Side-chain replacements in a nanobody modelled against a tetratricopeptide repeat protein

The starting design was a 126-residue nanobody (VHH) that sat against a largely helical face of a tetratricopeptide repeat protein from Actinomycetes, mainly through CDR3. All structures and binding effects described here, however plausible, are predictions rather than measurements.

Target: MRKRALDLLKGTADRRVKAATWDAYGYAHHQLGQHQQATDCYRQTLELYRHLGERFGEAETLTRLGDSHHAADETAAARDTWQRALAILDDLGHPDAVQVRTTLNTLT

Starting nanobody: QVQLQESGGGLVQAGGSLRLSCAASGGTSSIKTMAWFRQAPGKAREFAAGIEWYGDSTDYEDSVKGRFTISRDNAKNTMYLQMNSLKPEDTAVYYCAASVRSGFDYWYYVPLYYYWGKGTQVTVSS

The two are predicted to dock like this:
Amino acid sequence: MRKRALDLLKGTADRRVKAATWDAYGYAHHQLGQHQQATDCYRQTLELYRHLGERFGEAETLTRLGDSHHAADETAAARDTWQRALAILDDLGHPDAVQVRTTLNTLT
Amino acid sequence: QVQLQESGGGLVQAGGSLRLSCAASGGTSSIKTMAWFRQAPGKAREFAAGIEWYGDSTDYEDSVKGRFTISRDNAKNTMYLQMNSLKPEDTAVYYCAASVRSGFDYWYYVPLYYYWGKGTQVTVSS
């Protein structure tokens, strides 16, 4: 019983580390202007964070995914993605919501 | 692009002190976490200390707690590492690192950090 609980906790920690790794790769691709590759990496991150229930991690990733859509001139996707990030941040009462709201307002 | 430049390394006798600086430039508003890593010859790069850029959280590797103090000056975009009571075992190349995401429980995780300095040598002689 104790060993199984430790194995489950280790598996969760491994998935969070994997999510952070995909996010870092996504950011690297974004900085290189490789927006499709960035998007692919961020979607891997989102899948892991949703599975883990990591709401703040999900919102951070959605913000960067929106930035990649915007840099790719995909304005509708960027707006939709930032709105999803904002909804999570508002629900959490997190101060990052201010920055995301400001970004959305510059589109209108 | 964010660029990181370390300074303050050098040769010091055991028991002495050094203060490292890491100046960040080039679009630094995206930085959420910064850290010092160190790498001794033939060993893996290891976490020494980390700091949230806009918060109060810090973390230290056990072997440096009480001897090293990480700090920041956001107006100068500079992070510092005050290293006191230095030991020969502290001899390493010290790297400044920065991340665009919150450090939280994974300060020591190298892939968390996208931006790296070139390193500064610290040599502690007996």
């Amino acid at each position: 019983m104790r060993k199984r609980a430790l194995d489950l906790l280790k598996g969760t920690a491994d998935r969070r580390v994997k999510a952070a790794t995909w996010d870092a790769y996504g950011y690297a691709h974004h900085q290189l202007g490789q927006h499709q590759q960035a998007t692919d990496c961020y979607r891997q991150t989102l899948e892991l964070y949703r599975h883990l229930g990591e709401r703040f991690g999900e919102a951070e990733t959605l913000t960067r995914l929106g930035d990649s859509h915007h840099a790719a001139d995909e304005t509708a996707a960027a707006r939709d993605t930032w709105q999803r990030a904002l909804a999570i941040l508002d629900d959490l009462g997190h101060p990052d919501a201010v920055q995301v709201r400001t970004t959305l307002n510059t589109l209108t | 692009q964010v660029q990181l430049q370390e300074s303050g390394g050098g040769l010091v006798q055991a028991g002495g002190s050094l203060r490292l600086s890491c100046a960040a430039s080039g679009g630094t508003s995206s930085i959420k976490t910064m850290a010092w890593f160190r790498q001794a010859p033939g060993k893996a790069r290891e976490f020494a200390a980390g700091i949230e850029w806009y918060g109060d959280s810090t973390d230290y590797e056990d072997s440096v707690k009480g001897r090293f103090t990480i700090s920041r000056d956001n107006a100068k975009n500079t992070m510092y590492l005050q290293m006191n009571s230095l030991k020969p075992e502290d001899t390493a190349v010290y790297y400044c690192a920065a991340s665009v995401r919150s450090g939280f429980d994974y300060w020591y995780y190298v892939p968390l950090y996208y931006y790296w300095g070139k390193g500064t040598q610290v040599t502690v002689s007996s």

Residues are numbered sequentially along each chain, not by an antibody scheme. In CDR3, Arg101 formed a salt bridge with target Asp23 and a hydrogen bond with target Tyr49, while lying near the like-charged target Arg64. Nanobody Val100, Tyr114 and Tyr115 gathered around target Tyr27, and nanobody Tyr106 and Tyr109 met target Arg16 and Val17, respectively. From CDR1, Lys32 paired with target Glu60 and Asp96. Each mutant was made from and compared with the reference, the best design up to that point, initially the starting nanobody.

The first mutant, S30Y+S102K, replaced serines that grazed target Tyr27 (Ser30) and target Phe56 and Glu60 (Ser102). It was predicted to bind less avidly than the reference. No reliable pose emerged. Both new side chains may have been awkward to accommodate, but their effects could not be separated.

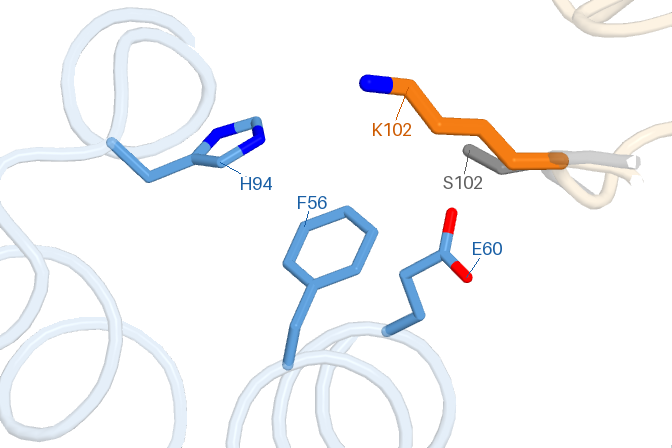
S102K laid onto the reference pose near target Phe56, Glu60 and His94, with the old side chain gray, the new one orange and target residues blue. Throughout, dashed lines are the polar contacts of just the one model drawn; the discussion ignores those that don't recur across predictions.

S30N+P111L changed Ser30 again, together with Pro111, which lightly touched target Thr21 and Ala24. Binding was assessed computationally as on par with the reference, which was kept. Asn30 made no lasting contact and Leu111 was as marginal as the proline, suggesting that neither added useful surface.

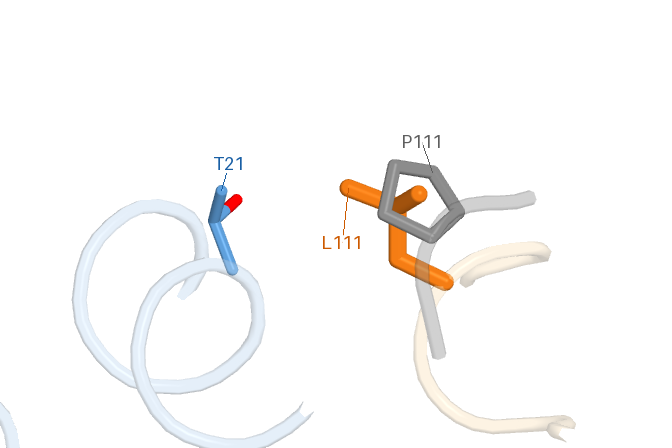
P111L beside target Thr21.

R101G+Y109F removed the arginine bound to target Asp23 and Tyr49, and the hydroxyl of the tyrosine resting on target Val17. The model indicated impaired binding. The mutant could not be placed with confidence. Loss of the salt bridge seemed the likelier cause, since glycine offers no charge and also loosens the backbone.

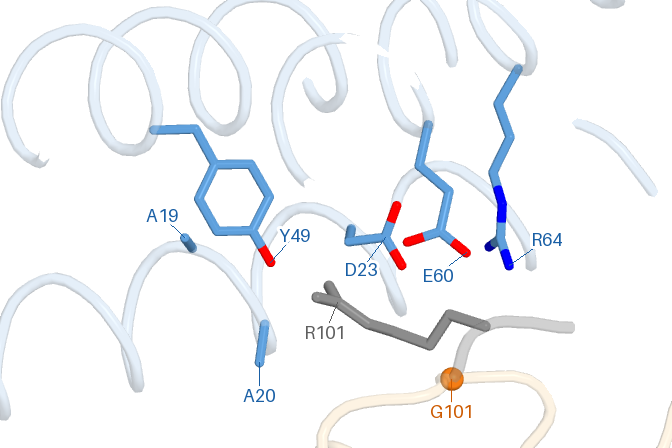
R101G among target Asp23, Tyr49, Glu60 and Arg64.

Y114F+Y115F removed the hydroxyls from Tyr114, which lay against target Tyr27 and Ala28, and Tyr115, which hydrogen-bonded to target Tyr27 and Gln31. This mutant was expected to bind less avidly, and its pose was uncertain. Because both rings remained, the result suggested that at least one polar group mattered here.

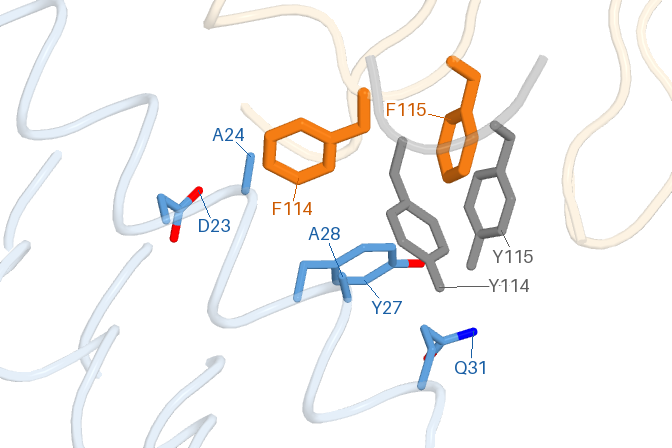
Y114F+Y115F near target Asp23, Tyr27, Ala28 and Gln31.

In Y106G+Y109I, the replaced tyrosines had contacted target Arg16 (Tyr106, which also hydrogen-bonded to it) and Val17 (Tyr109). Computed binding was stronger, and the mutant became the reference. The pose shifted: Gly106 only brushed target Lys3, while Ile109 lay against both Arg16 and Val17. Nanobody Tyr108 gained contact with target Arg4 and a hydrogen bond to Asp7, and nanobody Phe104 reached target Gly57, although Tyr115 no longer rested on target Tyr27. Shedding two bulky rings may have let the loop settle more closely, but neither replacement was tested alone.

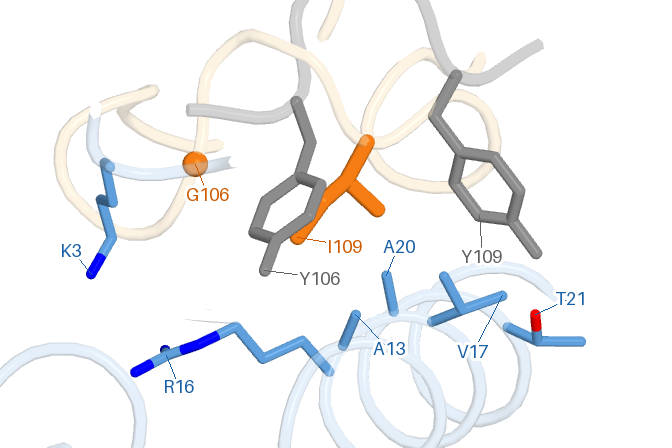
Y106G+Y109I near target Lys3, Arg16 and Val17.

L112P+Y114R altered Leu112, which skimmed target Ala20, and Tyr114, which in the new pose hydrogen-bonded to target Asp23 and lay against Ala24 and Tyr27. Modelling pointed to severely impaired binding, with no dependable pose. Proline may have distorted the loop, or flexible arginine may have been a poor substitute for a flat ring beside target Tyr27.

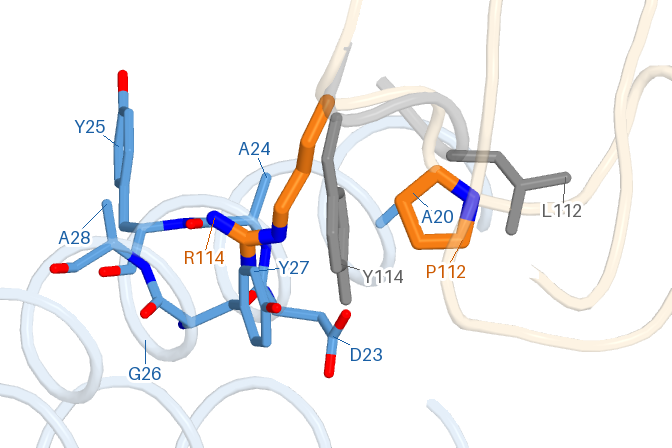
L112P+Y114R laid onto the reference pose near target Ala20, Asp23, Ala24 and Tyr27.

Y54E+V110G changed a CDR2 and a CDR3 residue, neither in steady contact with the target. The mutant was predicted to bind far less avidly and had no well-defined pose. Interface contacts did not explain this, although the two residues may have supported the shape of the loops.

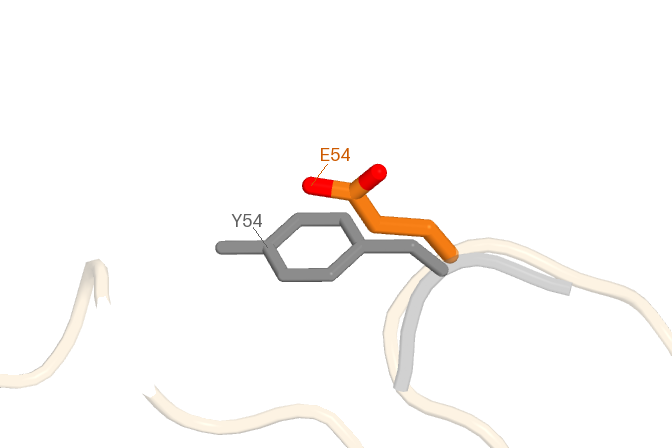
Y54E, with no target residue close enough to be drawn.

S102H+Y114H replaced Ser102, which now touched target Phe56 and hydrogen-bonded through its backbone to Glu60, and Tyr114, the partner of target Asp23, Ala24 and Tyr27. Binding was computed to be stronger, and both histidines were carried into the reference. His102 kept the backbone bond, fitted against target Phe56, Glu60 and Asp96, and hydrogen-bonded to Asp96. His114 retained the Asp23 bond and Tyr27 contact. Nanobody Asp105 gained a backbone bond to target Arg16 and Tyr115 returned to target Tyr27, while Lys32 lost its bridge to target Glu60. An imidazole can both pack and donate a hydrogen bond, which plausibly suited these sites where acids adjoin aromatic rings.

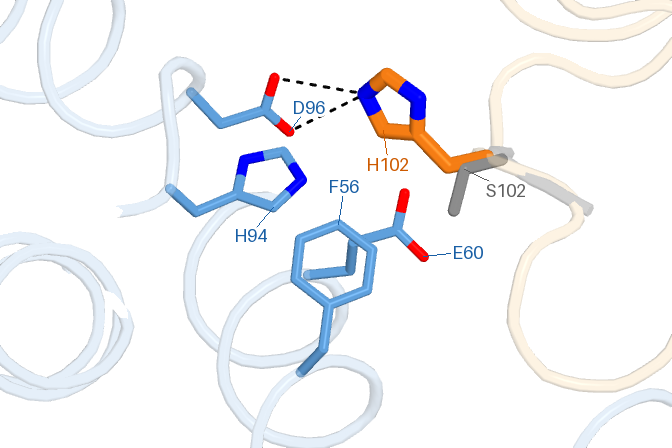
S102H beside target Phe56, Glu60, His94 and Asp96.

S30D+R101P changed Ser30, still at the fringe of target Tyr27, and Arg101, which now bridged target Asp23 and Glu60 and contacted Tyr49 and Arg64. The model indicated greatly impaired binding and gave no trustworthy pose. Proline could replace neither the charge nor the reach of arginine, which probably accounted for the loss.

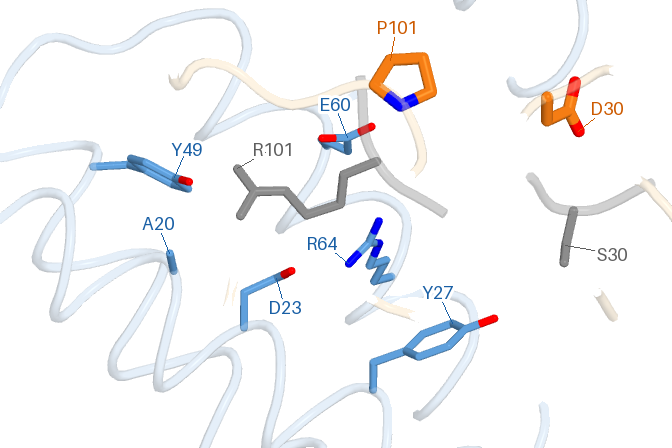
S30D+R101P near target Asp23, Tyr27, Tyr49, Glu60 and Arg64.

F104L+P111F replaced Phe104, which rested on target Phe56, and Pro111, now settled against target Ala20 and Thr21. The mutant was expected to bind less avidly. Both new residues kept those partners, but nanobody Asp105 lost its backbone bond to target Arg16 and touched Lys3 instead. Nanobody Arg101 gained bonds to target Gly57 and Thr61. Leucine may have matched Phe56 less well than a ring, or the bulk at 111 may have displaced the loop.

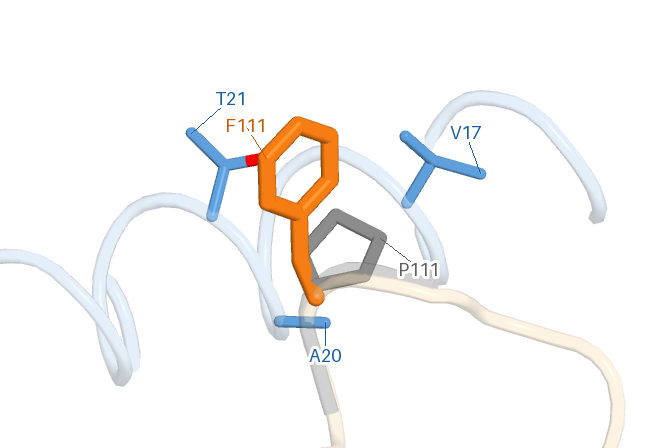
P111F beside target Val17, Ala20 and Thr21.

V100H+H102S changed Val100, which lay against target Tyr27, and reverted the histidine that engaged target Phe56, Glu60 and Asp96. Computed binding was much weaker. His100 hydrogen-bonded to target Tyr27 and, through its backbone, to Arg64, while Ser102 kept Phe56 and Glu60 but lost Asp96. Nanobody Tyr115 no longer rested on target Tyr27, so the larger residue at 100 may have crowded that site despite adding hydrogen bonds.

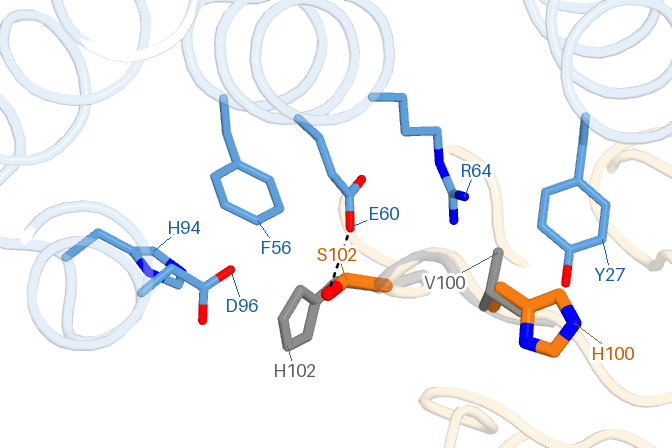
V100H+H102S near target Tyr27, Phe56, Glu60, Arg64 and Asp96.

S30D+D105N combined the peripheral Ser30 replacement with a change at Asp105, whose backbone bonded to target Arg16. The model showed essentially unaltered binding, and the reference stood. Asp30 made no stable contact, Asn105 touched target Lys3, and Arg101 traded target Tyr49 for bonds to Gly57 and Thr61. The acid at 105 appeared dispensable, and the tolerance of Asp30 pointed to proline as the problem in S30D+R101P.

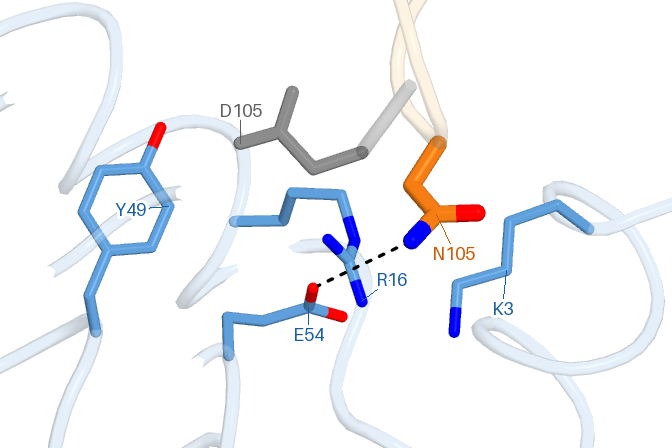
D105N near target Lys3, Arg16, Tyr49 and Glu54.

H102S+D105R again removed the histidine bonded to target Asp96, this time with the aspartate next to target Arg16. The mutant was predicted to bind about as well as the reference and was not adopted. Arg105 formed a salt bridge with target Glu54 but approached the like-charged Arg16, and nanobody Lys32 regained target Glu60. These bridges may have offset the loss of the histidine. Alternatively, the serine cost little, and His100 was chiefly responsible for the earlier decline.

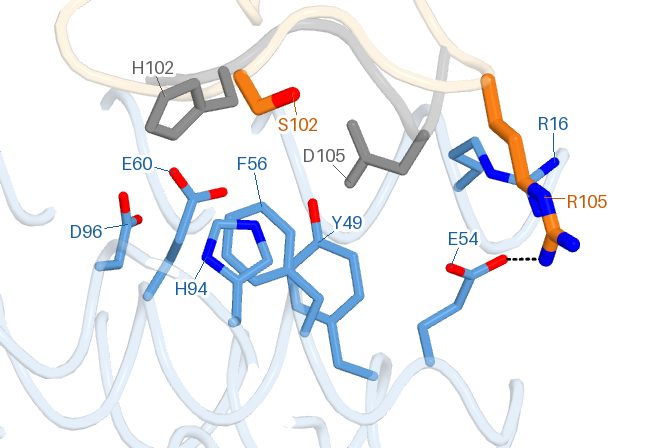
H102S+D105R near target Arg16, Glu54, Phe56, Glu60 and Asp96.

Y108K+P111K replaced Tyr108, which lay along target Arg4 and hydrogen-bonded to Asp7, and Pro111, against target Ala20 and Thr21. Binding was assessed computationally as far weaker, and no convincing pose was found. The lysines would have discarded ring packing and brought positive charge toward a region already carrying target Lys3, Arg4 and Arg16, either of which could have been costly.

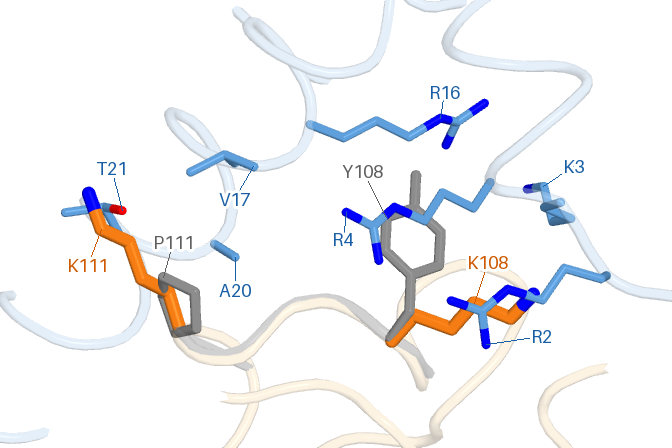
Y108K+P111K laid onto the reference pose near target Lys3, Arg4, Arg16, Ala20 and Thr21.

S30V+R101Y changed the serine bordering target Tyr27 and the arginine between target Asp23 and Glu60. Modelling indicated severely impaired binding, without a settled pose. Tyrosine offered size and a hydroxyl but no positive charge, suggesting that filling the space between the acids was not enough.

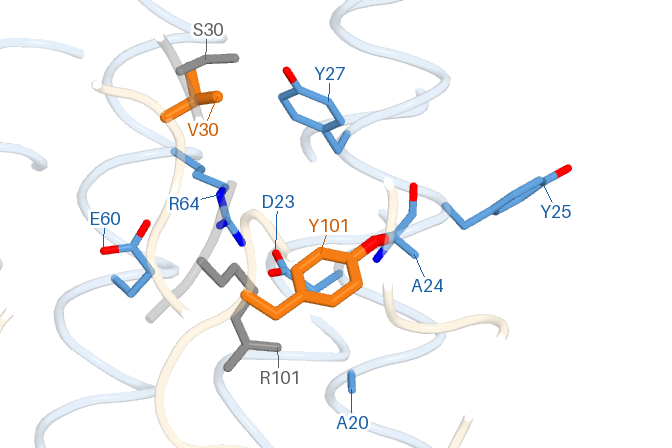
S30V+R101Y near target Asp23, Tyr27, Glu60 and Arg64.

R101E+F104V reversed the charge facing target Asp23 and Glu60 and removed the ring lying on target Phe56. The mutant was expected to bind far less avidly and could not be positioned reliably. Repulsion between Glu101 and the two acids was the likely cause, perhaps compounded by the smaller valine.

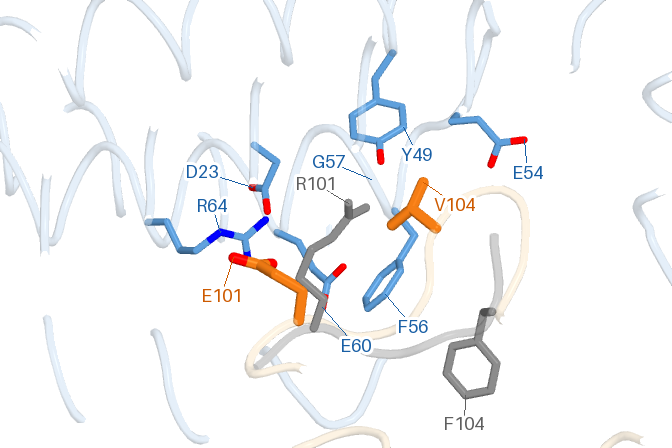
R101E+F104V laid onto the reference pose near target Asp23, Phe56, Glu60 and Arg64.

F104Y+D105G added a hydroxyl to the ring on target Phe56 and removed the side chain of the residue bonded to target Arg16. Computed binding was stronger, and the mutant became the reference. Tyr104 kept Phe56 and both contacted and hydrogen-bonded to target His94, while Gly105 preserved the backbone bond to Arg16. Arg101 exchanged target Tyr49 for Gly57 and Thr61, a shift also seen in mutants without a predicted gain. The added reach of tyrosine was thus a plausible explanation, though glycine may have helped the loop adjust.

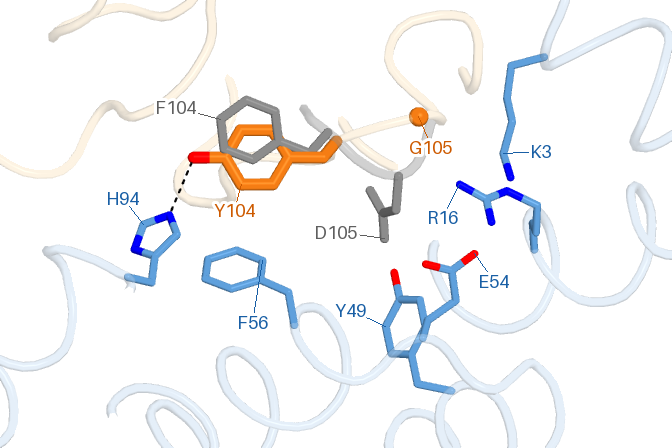
F104Y+D105G near target Arg16, Phe56 and His94.

G105R+Y108E replaced the glycine bonded to target Arg16 and the tyrosine that contacted target Met1, Arg4 and Asp7. The model indicated impaired binding. Arg105 paired with target Glu54 but lost the backbone bond, and Glu108 made no lasting contact despite the basic residues in that region. Since Arg105 had been tolerated in another background, losing Tyr108 was the more probable cause.

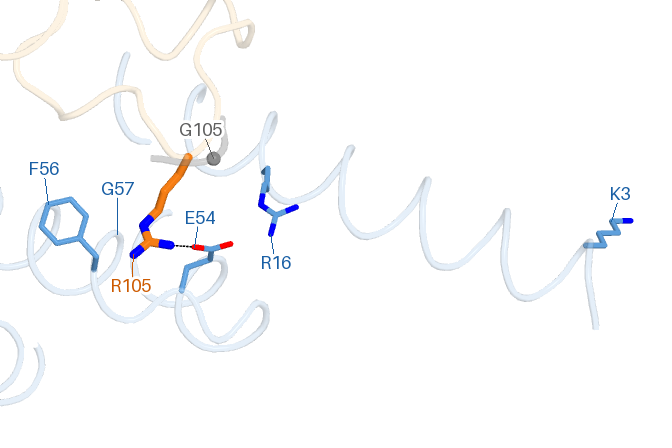
G105R near target Lys3, Arg16, Glu54 and Phe56.

The best design overall carried S102H+F104Y+D105G+Y106G+Y109I+Y114H, all in CDR3. It was predicted to bind far more strongly than the starting nanobody, with a confidently modelled interface that also included framework Phe47 against target Met1.

Final nanobody: QVQLQESGGGLVQAGGSLRLSCAASGGTSSIKTMAWFRQAPGKAREFAAGIEWYGDSTDYEDSVKGRFTISRDNAKNTMYLQMNSLKPEDTAVYYCAASVRHGYGGWYIVPLYHYWGKGTQVTVSS

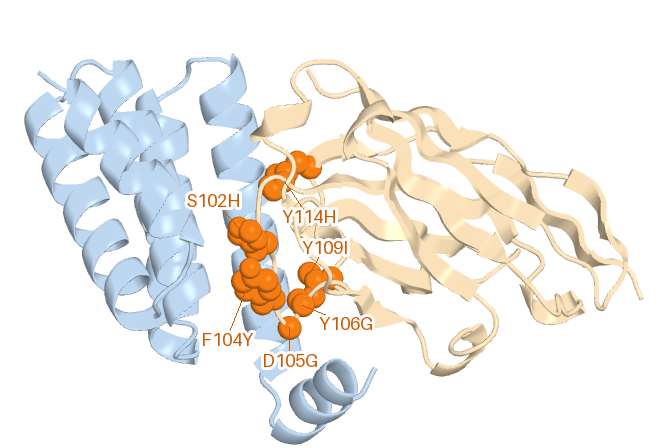
The final complex, with the target pale blue, the nanobody pale orange and side chains differing from the start shown as orange spheres.

Although replacements were always paired, which limited attribution, the predictions consistently favored nanobody Arg101 between target Asp23 and Glu60. They also favored rings able to hydrogen-bond: His102 at target Phe56 and Asp96, Tyr104 at target Phe56 and His94, Tyr108 at target Arg4 and Asp7, His114 at target Asp23 and Tyr27, and Tyr115 at target Tyr27. Compact nonpolar side chains suited the remaining contacts, with Val100 on target Tyr27, Ile109 on target Arg16 and Val17, and Pro111 on target Ala20 and Thr21. Glycine served at nanobody positions 105 and 106, while position 30 offered little. The predictions argued against replacing Arg101, putting a charged residue at 108, stripping both hydroxyls at 114 and 115, or adding large rings at 100 or 111. They also advised caution with nanobody Tyr54 and Val110, which as a pair appeared to matter without steadily touching the target.